Nanobody variants against a Streptosporangium anti-sigma factor antagonist

Target, the anti-sigma factor antagonist (possibly a single domain of it): MRKLQGWEGQGRKLDTSIEDGPESAFTATSGLHGTTLVVRASGELDYCHTSVLRAELGRAWEGLRSPTLILDLSALTFCDSSGIGELLQARHHGLEEGVRLILTGVQGNLARRLNLAGLTQVFEVFPSLTEALEVA

Starting nanobody (VHH): QLQLVETGGGLVKPGGSLRLSCVVSGFTVSDGLMAWVRQAPGKELEWVSDILALVGFTYYADSVKGRFTISTDNAKNTLYLQMSSLKPEDTAVYYCARIVGPSLFEDYYWGQGTQVTVSS

Modelled complex:
């Protein structure tokens, strides 16, 4: 698997995202912990921002060096049905590529929406990034 | 008690169409993620399509995109797969499934399957 440009850093804003200010409602960034790629989503994952997550995950899939990708959702503050759809799309892509998708930080609004949709057990979830990295 | 019963399979010529049905009992078809999965002779299981009917989201394997349509009829508690432009490589037993966990296929509740054969 080949590593592509721009995916090594943590904490950098998405430079061409649909958001343009420090008060943006949603960001997605990726970085490596060892060989495991972690994508962190922050803010409100809704209809207006699913493309930002999709773009970052697209870059993550291309840079993957192990059979596991962790999606850290601990900094999400909101997720609507469109956000759920994007998480399912990520799951389908991982299944197609033989990549284990692990979610962490599933709590609050996100946990409630997954439960209402009958999806609580459909995703592989760990309480923390530390625990997810231990099984990755 | 949970049951999934597939019907609608059969023999069809290449380029033809079929609609598969799956009557569900023991739960509501819109209360989670439902799937169609197929197994060709001598091959491993292959995921075909998912639907999350509560919000209307559908997903398709690349091999069937544009040719197959997944849908539900909540009044009949039934899952459908409309197949068109069928090819010999679509020949398989087709299973209706409910997905209840993260593992591919191991965390599915399955029907008995219905045979689809695409042959000239």
């Amino acid at each position: 698997m080949r590593k592509l440009q721009g995916w090594e850093g943590q904490g950098r804003k998405l430079d061409t995202s649909i958001e343009d200010g420090p008060e943006s409602a949603f960001t997605a960034t990726s970085g490596l912990h060892g060989t495991t790629l972690v994508v962190r989503a922050s803010g409100e994952l809704d209809y207006c921002h699913t493309s930002v997550l999709r773009a970052e995950l697209g870059r993550a899939w291309e840079g993957l060096r192990s059979p596991t990708l962790i999606l850290d959702l601990s900094a999400l503050t909101f997720c609507d049905s469109s956000g759920i759809g994007e998480l399912l799309q990520a799951r389908h892509h991982g299944l197609e590529e033989g990549v284990r998708l692990i979610l962490t930080g599933v709590q609050g609004n996100l946990a409630r929406r997954l439960n209402l949709a009958g999806l609580t057990q459909v995703f592989e979830v760990f309480p923390s990034l530390t625990e997810a990295l231990e099984v990755a | 008690q949970l049951q999934l019963v597939e019907t609608g399979g059969g023999l069809v010529k290449p380029g033809g169409s079929l609609r598969l049905s799956c009557v569900v009992s023991g739960f509501t078809v819109s209360d989670g993620l439902m799937a169609w999965v197929r197994q060709a002779p001598g091959k491993e299981l292959e995921w075909v399509s998912d639907i999350l009917a509560l919000v209307g989201f559908t997903y398709y394997a690349d091999s069937v995109k544009g040719r197959f349509t997944i849908s539900t009829d909540n009044a009949k508690n039934t899952l459908y797969l409309q197949m068109s432009s069928l090819k010999p490589e679509d020949t398989a037993v087709y299973y209706c499934a409910r997905i209840v966990g993260p593992s591919l296929f191991e965390d599915y509740y399955w029907g008995q399957g219905t045979q689809v054969t695409v042959s000239s």

The site is mostly helical. Target residues S81, I84, G85, L88, Q89, R91, H92, L95 and E96 form one part, and L116, A117 and the loop from G118 to E124 supply the other. Numbering is sequential along each chain and follows no antibody scheme. All structures here are computed, so every effect on binding is a prediction and not a measurement.

At the start, the binder's CDR2 lies against the helical part, framework W47 rests on target H92, and CDR3 reaches target L95, F123 and E124. Each mutant is made from, and compared with, the parent sequence, meaning the best design so far. All edits are in the binder.

Mutant 1. With T28S/G101S, computed binding goes down sharply. In the parent sequence, T28 in CDR1 has no steady contact, while G101 in CDR3 grazes target R91, Q121 and V122. The mutant cannot be placed reliably, so its contacts are unknown. Serine may crowd the target or disfavor a backbone shape open to glycine, though the two edits are not separated.

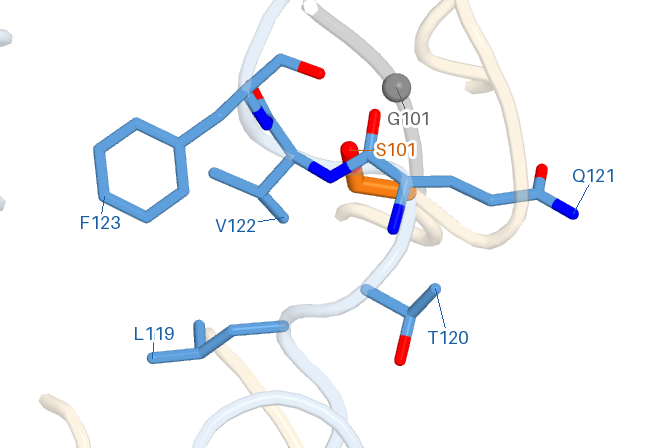
G101S near target Q121, V122 and F123, with the old side chain gray, the new one orange and target residues blue. In every panel, a dashed line is a polar contact in that particular model; the text goes by what most predictions agree on, which may be fewer bonds.

Mutant 2. G101Y is predicted to diminish binding greatly, and no dependable complex emerges. This time the loss belongs to position 101 alone. Glycine lets the backbone approach target R91, Q121 and V122, and there is probably no room for an aromatic ring.

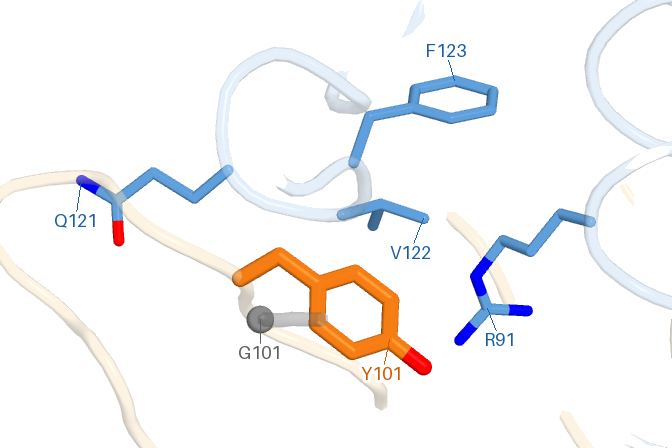
G101Y beside target R91, Q121, V122 and F123.

Mutant 3. D50Q/Y108R sends computed binding far down. D50 in CDR2 forms a salt bridge with target R91 and both hydrogen-bonds to and packs against H92, while Y108 in CDR3 only brushes R91. Removing the negative charge and adding a positive one near that arginine could turn attraction into repulsion, but the mutant's model is too uncertain to confirm this.

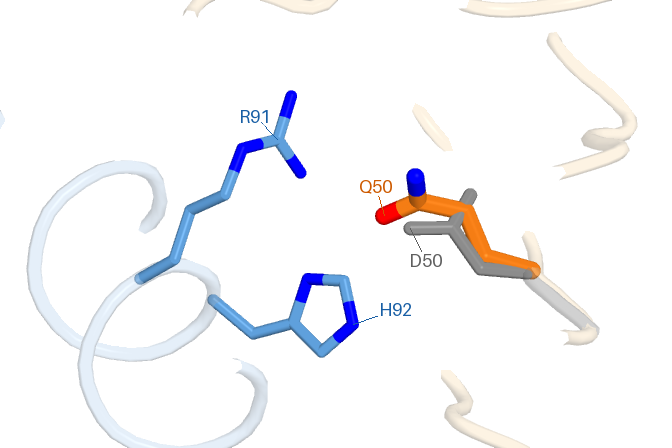
D50Q with target R91 and H92.

Mutant 4. For L104D/Y108L, computed binding goes down steeply, leaving no trustworthy pose. L104 in CDR3 lies against target L95, a nonpolar contact that a short, charged aspartate is unlikely to keep. Losing the light touch of binder Y108 on target R91 may also contribute.

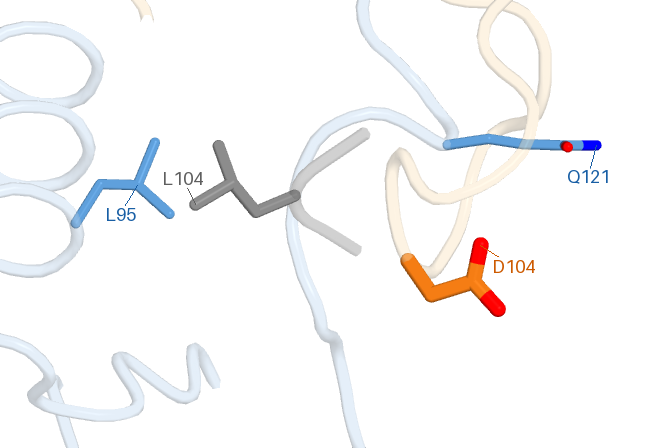
L104D with target L95 and Q121.

Mutant 5. V100S/P102H is predicted to diminish binding severely. In CDR3, V100 just reaches target Q121, whereas P102 sits against F123 and E124. Proline offers a compact packing surface and restrains the loop, and histidine may lose both benefits. With two edits and no reliable new contacts, the cause stays open.

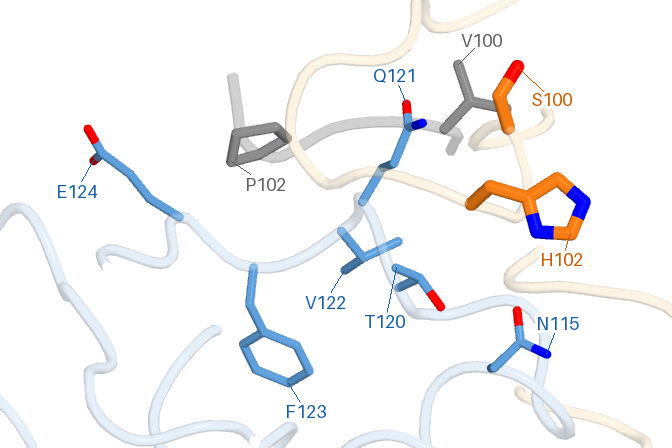
V100S and P102H near target Q121, V122, F123 and E124.

Mutant 6. P102M takes computed binding down by a large margin, and the nanobody finds no convincing placement. Methionine is nonpolar, so hydrophobicity alone seems insufficient against target F123 and E124. The shape of the proline ring, or its hold on the backbone, probably matters.

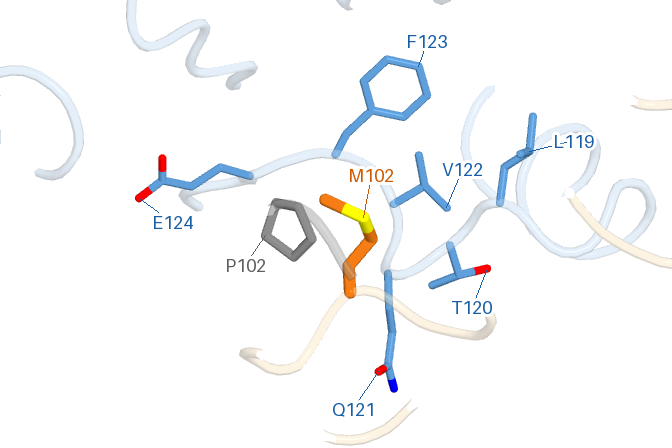
P102M alongside the target stretch from L119 to E124.

Mutant 7. After Y59Q, computed binding goes down heavily. Y59 in CDR2 hydrogen-bonds to the backbone of target G85 and lies across L88, Q89 and H92. Glutamine can still form hydrogen bonds, but it lacks the reach and broad face of the ring, which may be why no reliable complex results.

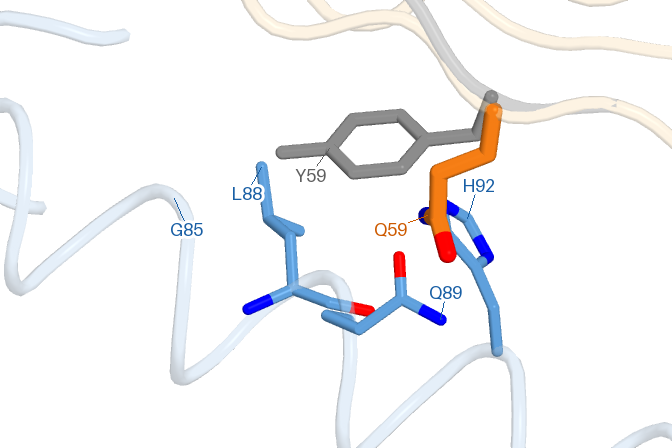
Y59Q with target G85, L88, Q89 and H92.

Mutant 8. T28G/I99V is predicted to boost binding, and it replaces the starting design as the parent sequence. Position 28 has no steady target contact before or after, and V99 in CDR3 grazes target R91 and V122 just as isoleucine does. The contacts do not explain the gain, and neither edit can be credited alone.

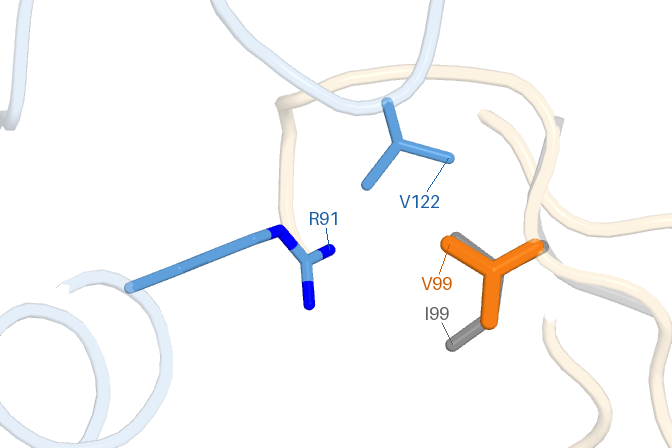
I99V with target R91 and V122.

Mutant 9. With D31S/Y59N, computed binding goes far down and the pose becomes uncertain. D31 in CDR1 only skims target A117 and G118, while Y59 holds its backbone hydrogen bond and broad contact with the target helix. Given mutant 7, replacing the ring with an even shorter amide is the likelier cause.

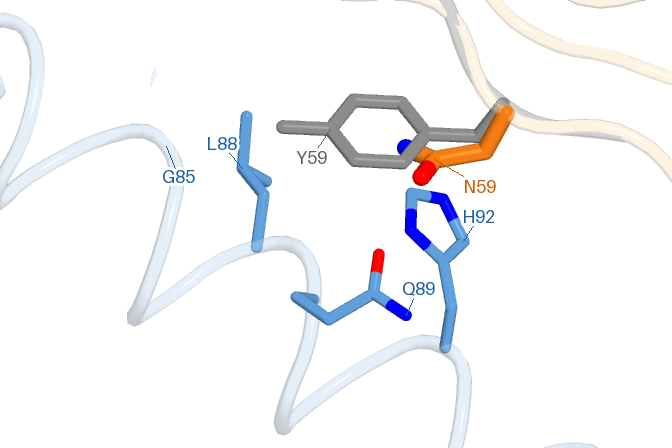
Y59N beside target G85, L88, Q89 and H92.

Mutant 10. L33A/P102N is predicted to diminish binding drastically. L33 in CDR1 lightly touches target L88, R91, L119 and V122, so alanine may leave a gap between the two parts of the site. Asparagine also removes the proline facing target F123 and E124. Either could be responsible, and there is no credible pose to inspect.

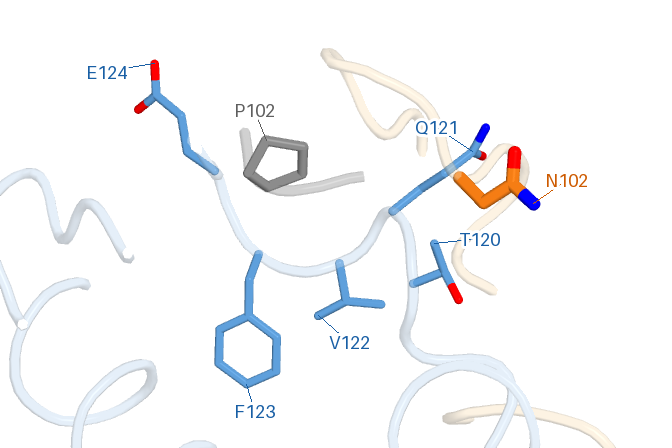
P102N alongside the target stretch from T120 to E124.

Mutant 11. V55Y/P102D drives computed binding sharply down, with no settled placement. V55 in CDR2 makes only slight contact with target S81 in this parent sequence, and tyrosine is much larger. Aspartate at 102 would put a negative charge near target E124, although mutant 6 suggests that losing proline could be enough.

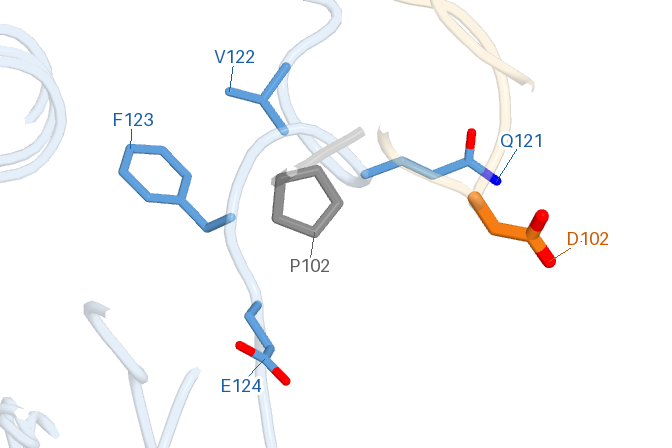
P102D with target Q121, V122, F123 and E124.

Mutant 12. For L52I/Y108D, computed binding goes down a long way. L52 in CDR2 nestles against target L88, A117 and L119, where the branch of isoleucine, closer to the backbone, may fit poorly. Aspartate at 108 might seem a good partner for target R91, yet the pair yields no reliable complex. Y108 changes only alongside other edits, so its own role is unresolved.

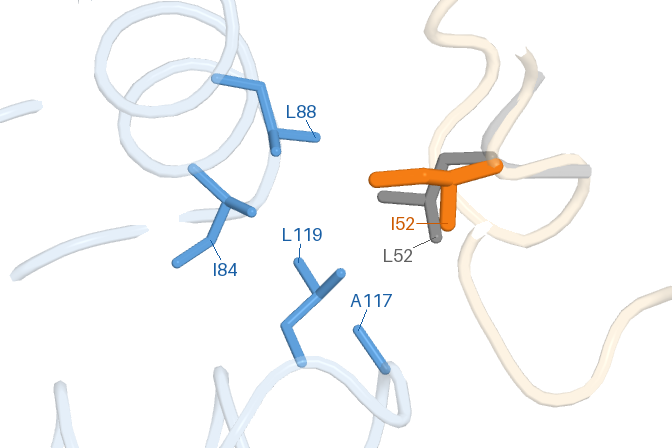
L52I among target I84, L88, A117 and L119.

Mutant 13. V100W is predicted to diminish binding greatly. Valine here has only marginal contact with target Q121, so there is little direct interaction to lose. The bulky, rigid indole more plausibly obstructs the target or reshapes CDR3, though the mutant's model is too uncertain to show which.

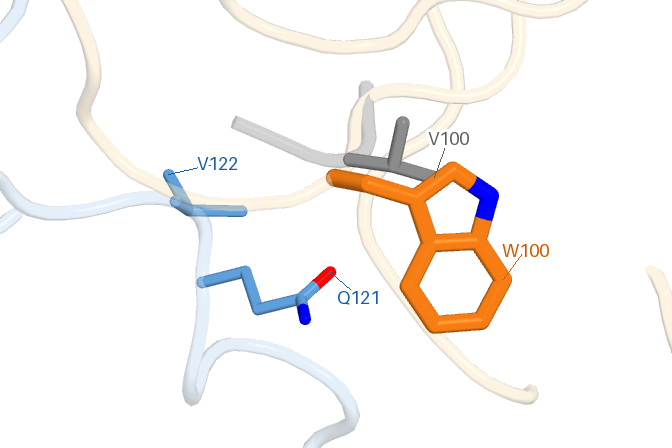
V100W near target Q121 and V122.

Mutant 14. With L54S, computed binding goes up, and the edit joins the parent sequence. L54 in CDR2 packs against target A117, which serine only grazes, and binder L52 also loses its packing on A117. Meanwhile the backbone of binder G101 gains a hydrogen bond to target R91. The smaller side chain may let the nanobody settle differently, trading some nonpolar contact for a better seat for CDR3.

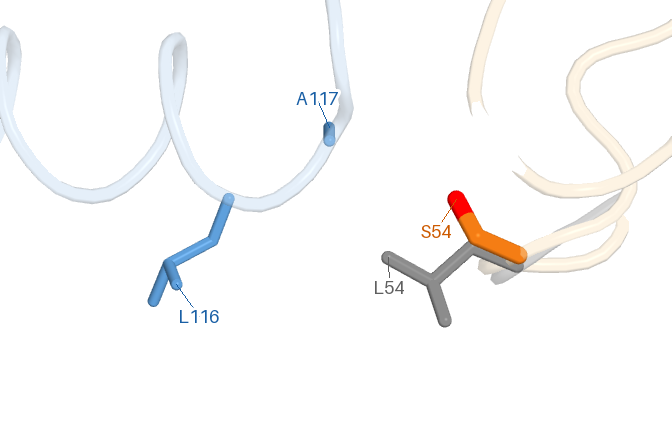
L54S with target L116 and A117.

Mutant 15. L33W/V100W brings computed binding steeply down, without a dependable pose. V100W already does this alone in mutant 13. A second tryptophan, where L33 lightly meets target L88, R91, L119 and V122, offers no rescue and may add crowding.

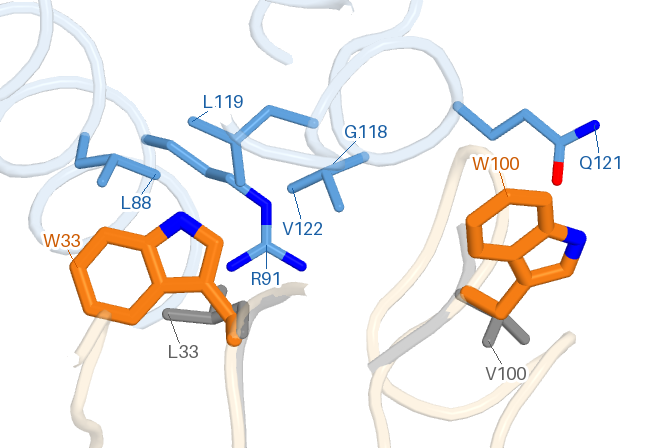
L33W and V100W with target L88, R91, L119, Q121 and V122.

Mutant 16. V100I leaves computed binding about level, and the parent sequence keeps valine. Isoleucine makes the same glancing contact with target Q121, while the backbone hydrogen bond from binder G101 to target R91 disappears. The position seems to tolerate a modestly larger aliphatic side chain, and that one bond evidently does not decide the ranking.

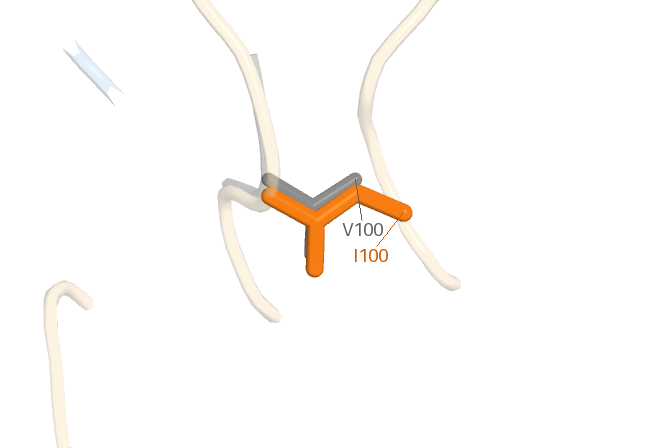
V100I, with no target residue close enough to be drawn.

Mutant 17. D31V/L104R is predicted to boost binding, and both edits are carried forward. R104 keeps the packing on target L95 and adds a hydrogen bond to H92 and a salt bridge with E96. Arginine plausibly suits this patch because its long stem can stand in for leucine while its tip reaches polar partners, unlike the aspartate of mutant 4. V31 brushes target L116 as well as A117 and G118, and binder G32 gains a backbone-to-backbone hydrogen bond with A117, so either edit may contribute.

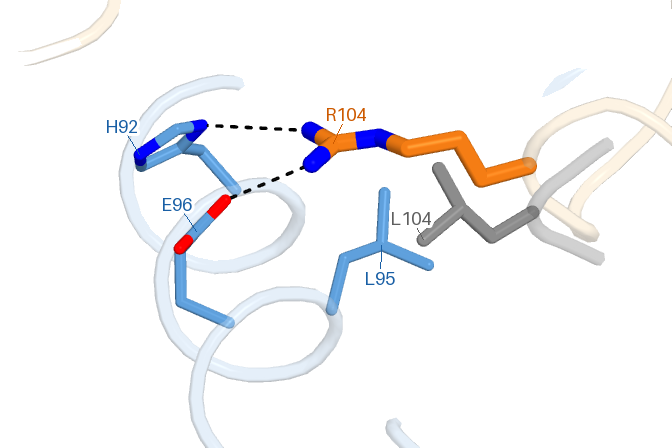
L104R with target H92, L95 and E96.

Mutant 18. With V31D/V100M, computed binding goes up, and this mutant becomes the parent sequence. The restored D31 still skims target L116, A117 and G118, and M100, like valine, just reaches Q121. Binder V99 now packs against target V122, while binder G32 loses its hydrogen bond. Flexible methionine may let CDR3 adjust where tryptophan cannot, but the contacts at the edited positions do not explain the gain or assign it to one edit.

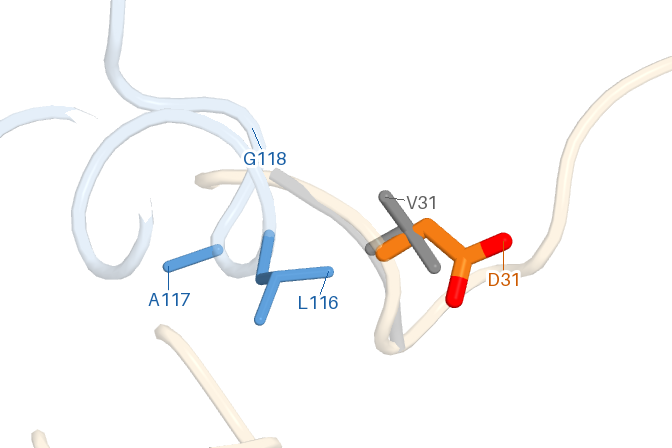
V31D with target L116, A117 and G118.

The best design overall is mutant 18, which carries T28G/L54S/I99V/V100M/L104R relative to the start. Its computed binding is far better than the starting design's, and its interface is modeled with confidence.

Final sequence: QLQLVETGGGLVKPGGSLRLSCVVSGFGVSDGLMAWVRQAPGKELEWVSDILASVGFTYYADSVKGRFTISTDNAKNTLYLQMSSLKPEDTAVYYCARVMGPSRFEDYYWGQGTQVTVSS

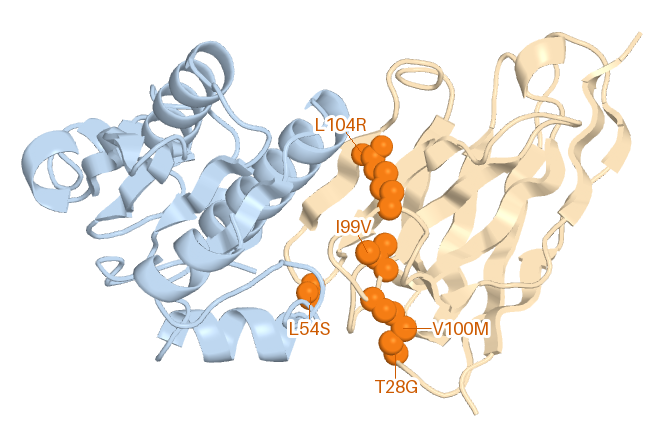
The whole final complex, with the target pale blue, the binder pale orange and side chains that differ from the start as orange spheres.

The predictions favor a binder that covers the target helix with aromatic and aliphatic side chains. In the final model, binder W47, F57 and Y59 gather around target H92, with F57 also covering G85, L88 and Q89. Binder L52 meets target L88 and L119, and binder V55 meets S81 and I84. Binder D50 and R104 both hydrogen-bond to target H92, and R104 also lies on L95, which suggests a long side chain with a polar tip at 104. Target E96 now takes a hydrogen bond from binder Y59. The earlier salt bridges of D50 and R104 are not among the final contacts, so charge pairing is a less certain guide.

Along the target loop, the predictions favor G101, whose backbone bonds to target R91, and P102 against F123 and E124, with V99 on target V122. They also prefer a small serine to leucine at 54, and accept valine, isoleucine or methionine at 100. The clearest things to avoid are an amide in place of Y59, a large ring at 100 or 101, and loss of P102. Edits at L33, D50, L52 and Y108, and an acid at 104, accompany large predicted losses only in pairs, so those cautions are more tentative.